The target is a META domain-containing protein from Spirosoma, and the sequence studied may represent a single domain of it.

Target sequence: MKALVLVCLAALTMSFSGCERNTDTVVPANAEQLTGNWTLLEADYPVTLLIERGMQTWEREPDKAFRLSGESSVNLYTTTLTYKDPAAADITIGPVSSTKRAGPPEALAFELTYFNRLQAVTRYELTSQNRLRLFYTQDNERGVLVYEKR

The site centres on a target strand running from Val96 to Thr99, flanked by the loop residues Pro95 and Lys100. Nearby lie further strand residues, including Arg67, Leu76, Tyr77 and Thr78, and a helix bearing Phe115, Asn116 and Gln119. The binder is a minibinder of 88 residues.

Starting sequence: DDDSFSYEDYDVDFDKVLKLAKEELGDKDYKLKNVFIAENDPEEDGSEYNYDFSFVFKKDGEKRYVDVYYYKDKDEYYVKEVTEEEFL

This is the structural model for those sequences.
């Protein structure tokens, strides 16, 4: 009796042989693989990206999936990641907030380009434990930001 | 050594700052794109304000720029829409 009840509680995910329902969560099942410290690859300047679970109260939306932060070529920055379609990894990157440090004009130009591309991201892929790809479409250009996990 | 950036690290009500910037702008169709934040120490560096916020708002392809300055000792805000030339 008691052991059967414990088995039934463990089997409350009654669809053990069935499929996982794709609409029951705010984030996809692999979302924990997004969290962590990332470094932008093939960039002229060091760029870091920290991804954490969290919400920012000023956004007034409880379904924000992740807080993004890091250091670009000159400034510290933060933004948010929200899912548009979790099953397709379709996402929206929010407004970018940053410090306002002085720096060489080339580094500031790189940083602005990076922020613009990041804000134009619409989808991601996790192709291995150590690779994150953020796909962006900006004006008539498409591209990818590729990160390695530290 | 902390590489993270958070509005909670600043001694200012960001929701109020953003609200003031939006009120100065006046057109709700413009959405926040960027904010650049400078923190100053008037007692050490002689700056006039504790915080300088530089906002970029966007509507389709058009951008508008608003500066918000905060003076903590008096809890005073100065808000001004600026041109792209003034912003840059």
């Amino acid at each position: 009796m008691k052991a059967l009840v414990l088995v039934c509680l463990a089997a409350l995910t009654m669809s053990f042989s069935g499929c996982e329902r794709n609409t029951d969560t705010v984030v996809p099942a692999n979302a924990e693989q997004l969290t962590g410290n990332w470094t932008l690859l093939e960039a002229d300047y060091p760029v870091t990206l920290l991804i954490e679970r969290g919400m920012q109260t000023w956004e007034r939306e409880p379904d924000k999936a992740f807080r993004l932060s890091g250091e670009s070529s000159v400034n510290l920055y933060t933004t948010t990641l929200t899912y548009k379609d979790p099953a397709a990894a379709d996402i929206t990157i929010g407004p970018v907030s940053s410090t306002k440090r002085a720096g060489p004009p080339e580094a500031l130009a790189f940083e602005l380009t990076y922020f613009n591309r990041l804000q134009a991201v619409t989808r991601y892929e996790l192709t291995s434990q150590n690779r994150l790809r953020l796909f962006y479409t900006q004006d008539n250009e498409r591209g990818v930001l590729v990160y390695e996990k530290r | 050594d902390d590489d993270s950036f958070s509005y909670e690290d600043y001694d200012v009500d960001f929701d109020k700052v953003l609200k003031l910037a939006k009120e100065e702008l006046g057109d709700k169709d413009y959405k926040l794109k960027n904010v650049f934040i400078a923190e100053n120490d008037p007692e050490e560096d002689g700056s006039e304000y504790n915080y300088d916020f530089s906002f970029v708002f966007k509507k389709d392809g058009e951008k508008r720029y608003v500066d918000v300055y905060y003076y903590k000792d008096k809890d005073e805000y100065y808000v001004k829409e600026v041109t792209e030339e003034e912003f840059l």

All structures and binding effects described here are computed, and however plausible, none has been measured.

In the starting design, the binder's first strand pairs with the target strand through backbone hydrogen bonds from Lys33, Val35 and Ile37, while its N-terminal loop lays Phe5 and Tyr7 against the adjoining surface. Each variant is built on the working design, the best obtained up to that point.

Bearing F5L, Y7S, F36R and I37T, the binder is predicted to bind far less strongly, and no reliable pose emerges. Binder Phe5 had rested on target Leu76 to Thr78 and Ser97 to Thr99, Tyr7 on Ser97, and Phe36 on Lys100. The mutations remove three aromatic rings, bring a positive charge near that lysine and make strand residue 37 more polar. Any of these could be responsible.

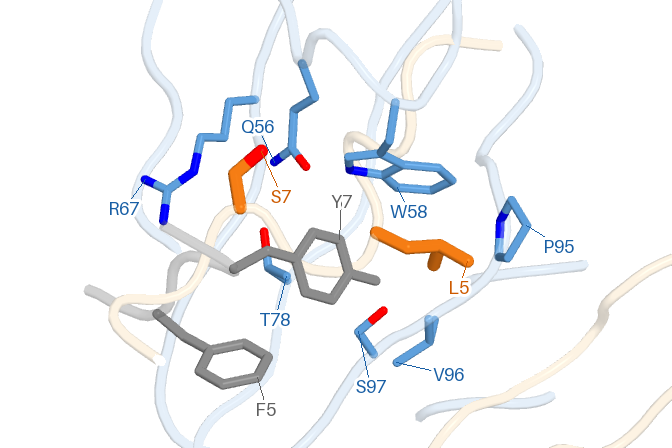
F5L and Y7S on the earlier pose near target Arg67, Thr78 and Ser97, with old side chains gray, new ones orange and target residues blue. Throughout, dashed lines are the polar contacts of just the one model drawn; the description keeps to bonds found in a majority of the models.

Grafting D3V, Y10F, N34D and V35Y onto the working design greatly loosens its predicted grip, leaving no dependable pose. Binder Asp3, Tyr10 and Asn34 had only brushed the target, whereas Val35 paired with target Val96 and Ser98 and lay against Ser97. A bulky tyrosine may not fit there, though its effect cannot be separated from the others.

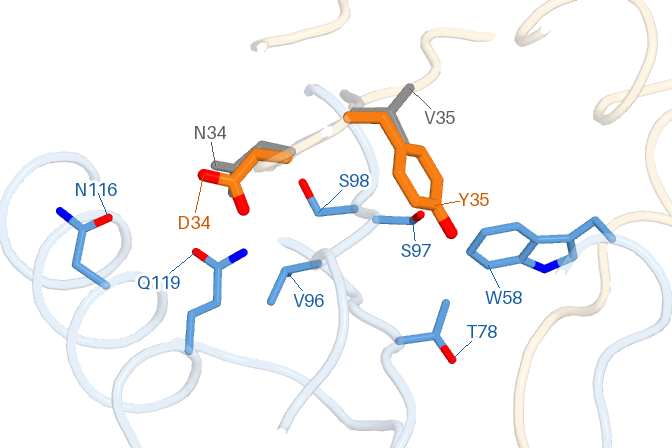
V35Y and N34D on the earlier pose, with target Val96 to Ser98, Asn116 and Gln119.

Modelled binding by the variant with S6E, N34W, I37N and A38D trails far behind that of the working design, and its placement is uncertain. Binder Ser6 had grazed target Arg67, and Asn34 had grazed Val96, Phe115 and Gln119, where tryptophan may be too large. Ile37 had bonded to the backbone of target Ser98 and Lys100, with Ala38 resting on the latter. Asparagine and aspartate favor strands poorly and could weaken this pairing.

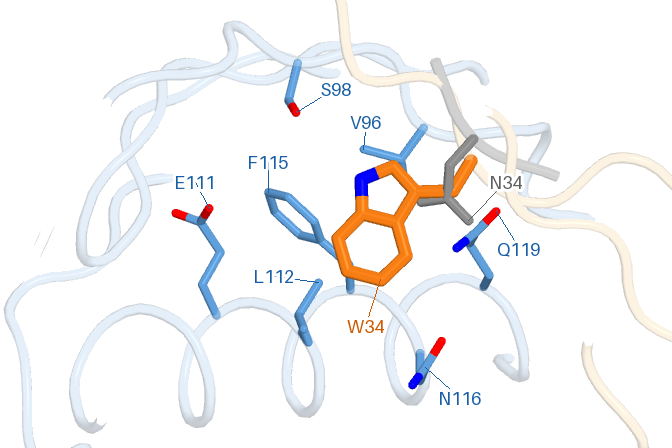
N34W beside target Val96, Phe115 and Gln119.

With F5I, Y7W, F14K and S54E, the binder is expected to bind much less strongly and finds no convincing pose. Both loop aromatics at the interface change shape, and Ser54, in the binder's second strand, gives up the hydroxyl suited to its hydrogen bond with target Lys100. Glutamate could in principle pair with that lysine, but no benefit shows in this combination. Phe14, in the binder's first helix, had no lasting target contact.

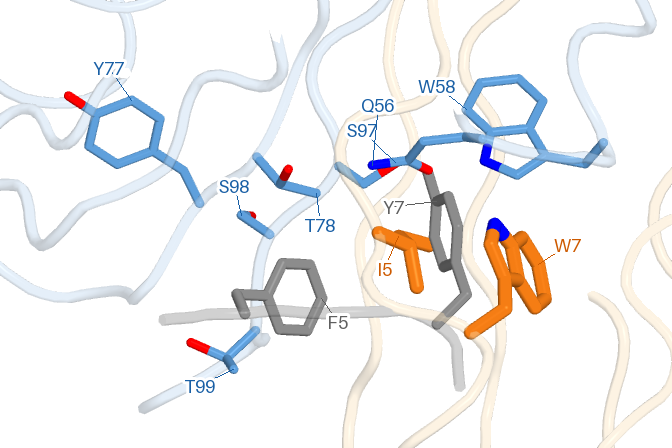
F5I and Y7W on the earlier pose, with target Tyr77, Thr78 and Ser97 to Thr99.

Introducing F5Y and Y10G sharply weakens the computed grip, again without a trustworthy pose. The added hydroxyl may be hard to accommodate where binder Phe5 sat among the target strands. Alternatively, glycine in place of Tyr10, which only skimmed target Thr99, may leave the loop too flexible.

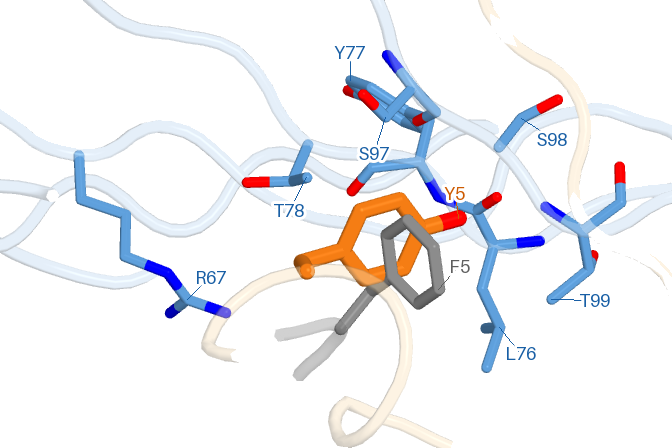
F5Y on the earlier pose, with target Arg67, Leu76 to Thr78 and Ser97 to Thr99.

Predicted binding by the variant carrying Y7F, D9Q, F14H and N40Y falls short of the working design's. The pose shifts, and binder Phe7 reaches target Thr78, Ser98 and Thr99 as well as Ser97. Gln9 grazes target Leu76, while residues 14 and 40 remain out of contact. Binder Glu8 gains a salt bridge to Arg67 and Asn34 a hydrogen bond to Gln119, but Phe5 loses its backbone bond to Arg67 and its packing on Leu76 and Tyr77. New contacts thus need not add up to a better design, and the starting sequence is kept.

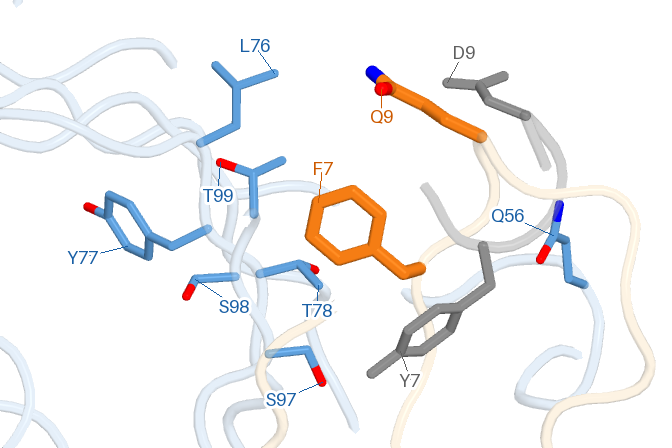
Y7F and D9Q near target Leu76 to Thr78 and Ser97 to Thr99.

Bearing D9M and F14I, the binder is predicted to bind more strongly. Neither position holds a steady target contact before or after. The pose nevertheless moves, giving binder Ser6 a backbone hydrogen bond to target Ser97, while Phe5 gives up the same contacts as in the previous variant, so their loss alone cannot explain that result. Removing a loop charge and reshaping a helix residue may help indirectly, by changing how the loop settles. Both mutations enter the working design.

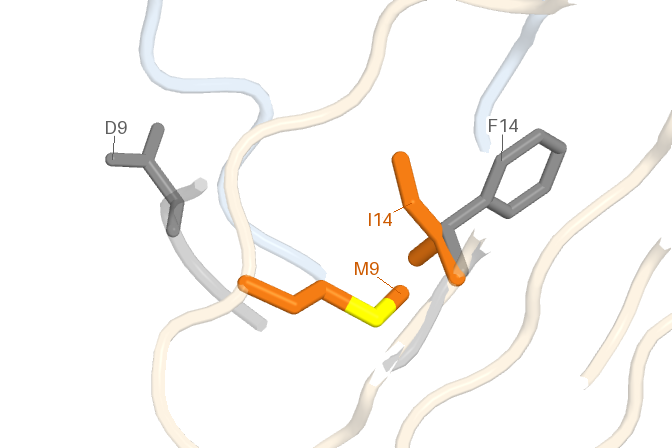
D9M and F14I, with the old binder laid onto the new pose and no target residue close enough to draw.

Adding E48D leaves the predicted grip essentially unchanged. This binder loop residue keeps its negative charge and makes no persistent target contact at either length. Although the pose shifts, the mutation is not retained.

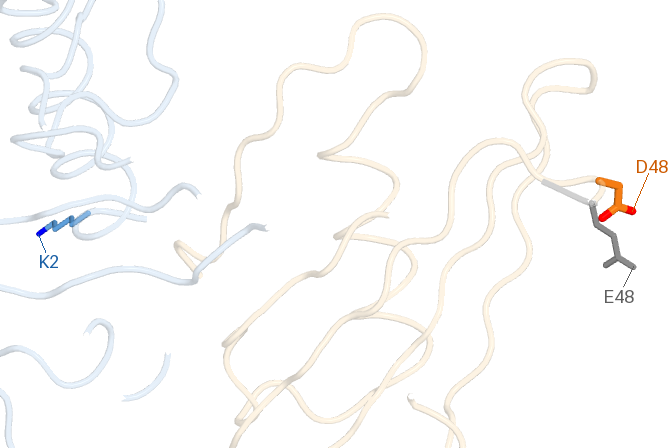
E48D with target Lys2.

Computed binding by the Y7F variant surpasses that of the working design. Binder Tyr7 had by now only a glancing contact with target Thr99, whereas phenylalanine packs against both Ser98 and Thr99 in an adjusted pose. Without a hydroxyl that needs water or a partner, the ring can probably lie closer to the strand. The same mutation belonged to an earlier, unfavorable set, so its benefit seems to depend on the surrounding sequence. Here it acts alone and is carried forward.

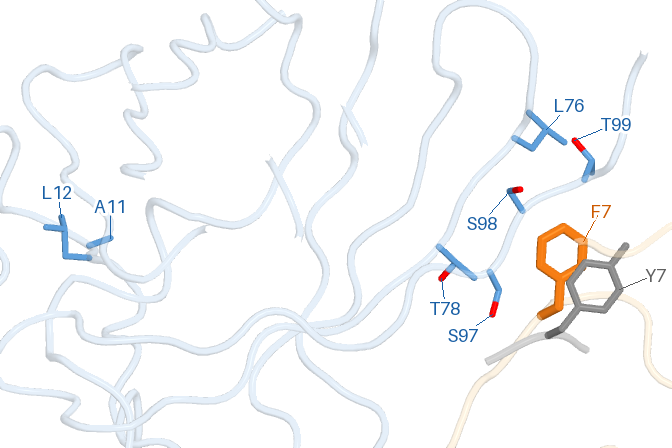
Y7F with target Leu76, Thr78 and Ser97 to Thr99.

Given Y10F, I14H, Y71R and L88Q, the binder is again expected to bind more strongly. Phe10 packs on target Thr99, where the tyrosine no longer had a steady contact. Residues 14, 71 and 88, in the binder's helix, third strand and tail, stay clear of the target. Binder Phe7 and Met9 both gain packing on target Leu76, while Ser6 loses its bond to Ser97. A more hydrophobic loop plausibly suits this leucine and the threonine's methyl group, but Y10F cannot take sole credit, and it also appeared in an earlier variant that fared badly. All four mutations join the working design.

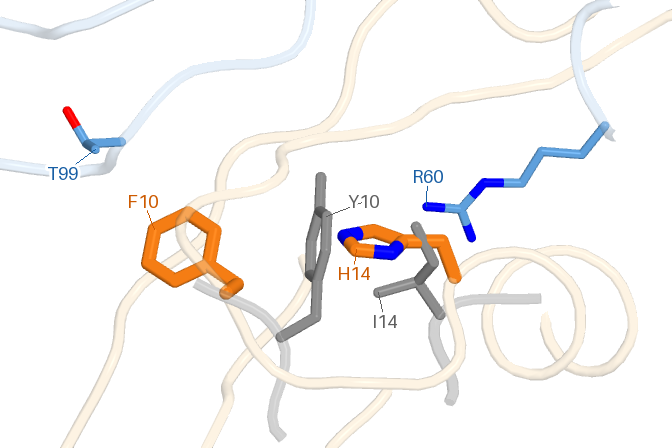
Y10F and I14H with target Arg60 and Thr99.

Grafting K33E and I37L onto this design greatly loosens its modelled grip, and no credible pose remains. Binder Lys33 had paired with the backbone of target Val96 and hydrogen bonded to Asn116 and Gln119, linking the target's strand and helix. Glutamate is shorter, opposite in charge and unable to donate side-chain hydrogen bonds. Leucine, meanwhile, lacks the beta branching that may help Ile37 hold an extended backbone against Ser98 and Lys100.

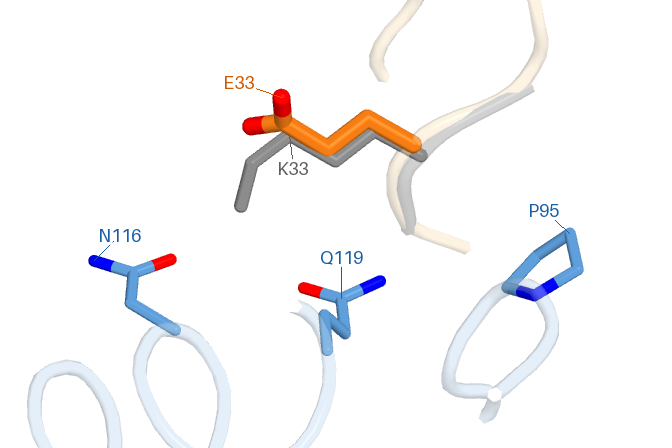
K33E on the earlier pose, with target Pro95, Asn116 and Gln119.

Predicted binding by the variant with K33I and V35F lies far below the working design's, with no well-defined pose. Isoleucine suits a strand but offers no polar group to target Asn116 and Gln119. Phenylalanine, like tyrosine before it, may crowd the space where binder Val35 meets target Ser97. The two effects are not separable.

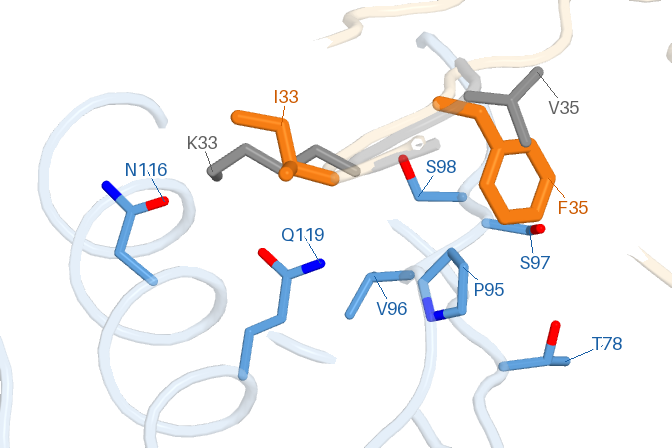
V35F and K33I on the earlier pose, with target Pro95 to Ser98, Asn116 and Gln119.

Bearing A38E, the binder is predicted to bind with about the same strength. Glutamate, like the alanine it replaces, makes only marginal contact with target Lys100. The opposite charges form no salt bridge, perhaps because both remain solvated, and alanine is kept.

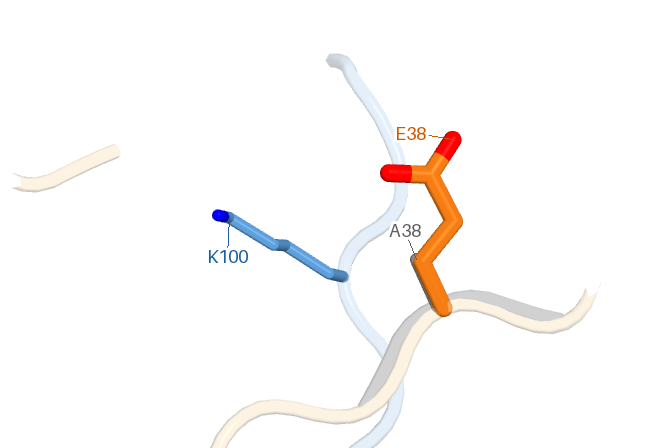
A38E beside target Lys100.

Introducing D15N and L32D severely weakens the computed grip and leaves the pose unresolved. Asp15, in the binder's helix, had no regular target contact, but Leu32 rested on target Pro95. A short, charged side chain is a poor match for the nonpolar proline ring, making L32D the likelier cause.

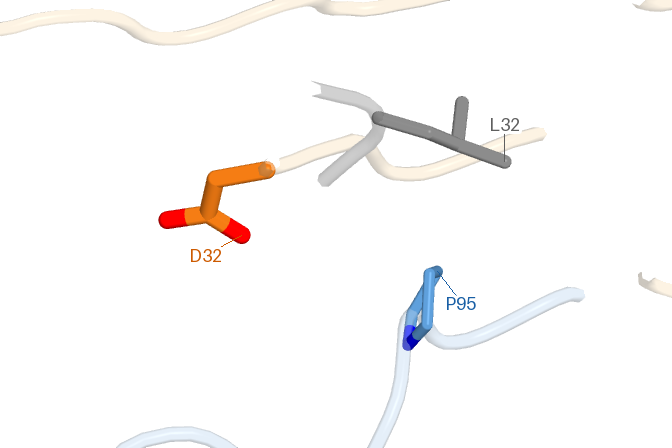
L32D on the earlier pose, beside target Pro95.

Expected binding by the variant with H14R, L32K, N34D and A38T trails the working design's by a wide margin, and no secure pose is found. Binder His14 lay off the interface, while Asn34 and Ala38 touched it only lightly. A charge once more replaces the leucine on target Pro95, consistent with a need for hydrophobic packing there. However, N34D has also now occurred in two very unfavorable variants.

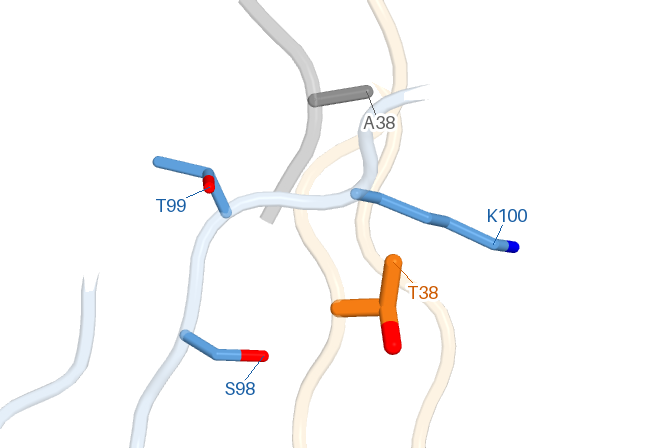
A38T on the earlier pose, with target Ser98 to Lys100.

With N40F, the binder's predicted strength is little changed. Neither side chain at this loop position engages the target steadily. A salt bridge appears between binder Asp52 and target Lys100 without evident benefit, and the mutation is set aside.

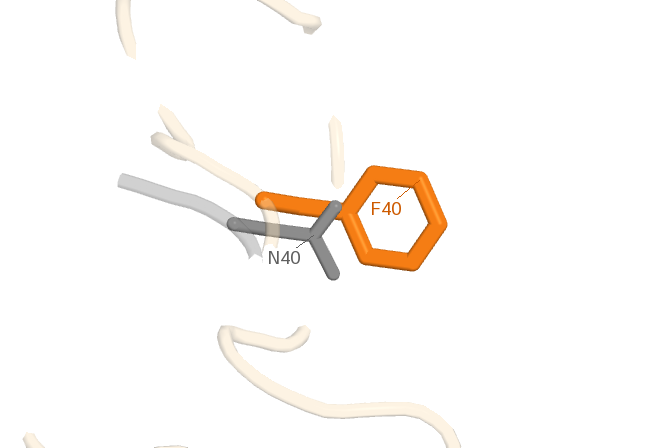
N40F, with no target residue close enough to draw.

Adding A38E and S47A together leaves the modelled grip much as it was. Binder Glu38 now packs on target Lys100, which alanine only grazed, and loop residue 47 stays out of contact. The closer approach brings no clear gain, so the working design stands.

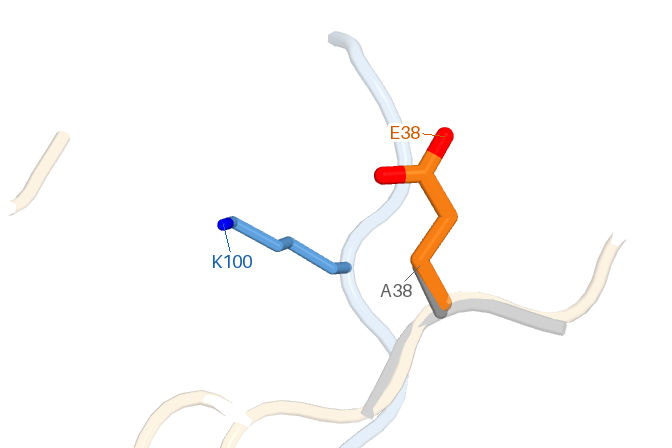
A38E with target Lys100.

The best design overall therefore carries Y7F, D9M, Y10F, F14H, Y71R and L88Q. It is predicted to bind far better than the starting design, through a confidently modelled interface.

Final sequence: DDDSFSFEMFDVDHDKVLKLAKEELGDKDYKLKNVFIAENDPEEDGSEYNYDFSFVFKKDGEKRYVDVYYRKDKDEYYVKEVTEEEFQ

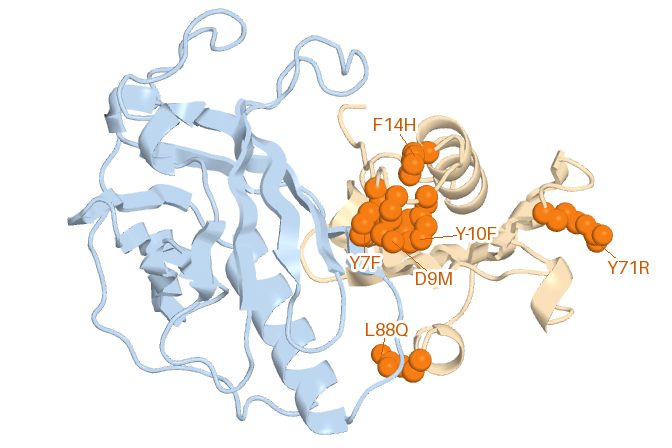
The final complex, with the target pale blue, the binder pale orange and side chains that differ from the start as orange spheres.

For this target, the predictions favor a binder strand paired with target Val96, Ser98 and Lys100 through the backbones of residues 33, 35 and 37. They favor hydrophobic Leu32 on Pro95, a long hydrogen bond donor such as Lys33 toward Asn116 and Gln119, and beta-branched Val35 and Ile37, with Phe36 and Ser54 meeting Lys100. In the binder's loop, nonpolar side chains are preferred: Phe7 spans target Leu76 to Thr78 and Ser97 to Thr99, Met9 covers Leu76, and Phe10 covers Thr99. A backbone hydrogen bond from binder Ser6 to Thr78 and a salt bridge from Glu8 to Arg67 complete the interface.

The predictions argue against charge at binder position 32, aromatic bulk at 35, and replacing Lys33, Asn34 or Ile37, although each warning rests on mutations made in combination. Replacing Phe5 is likewise unfavorable in the starting design, even though it is no longer a main contact in the final one. Further contacts to target Lys100 bring no clear predicted advantage.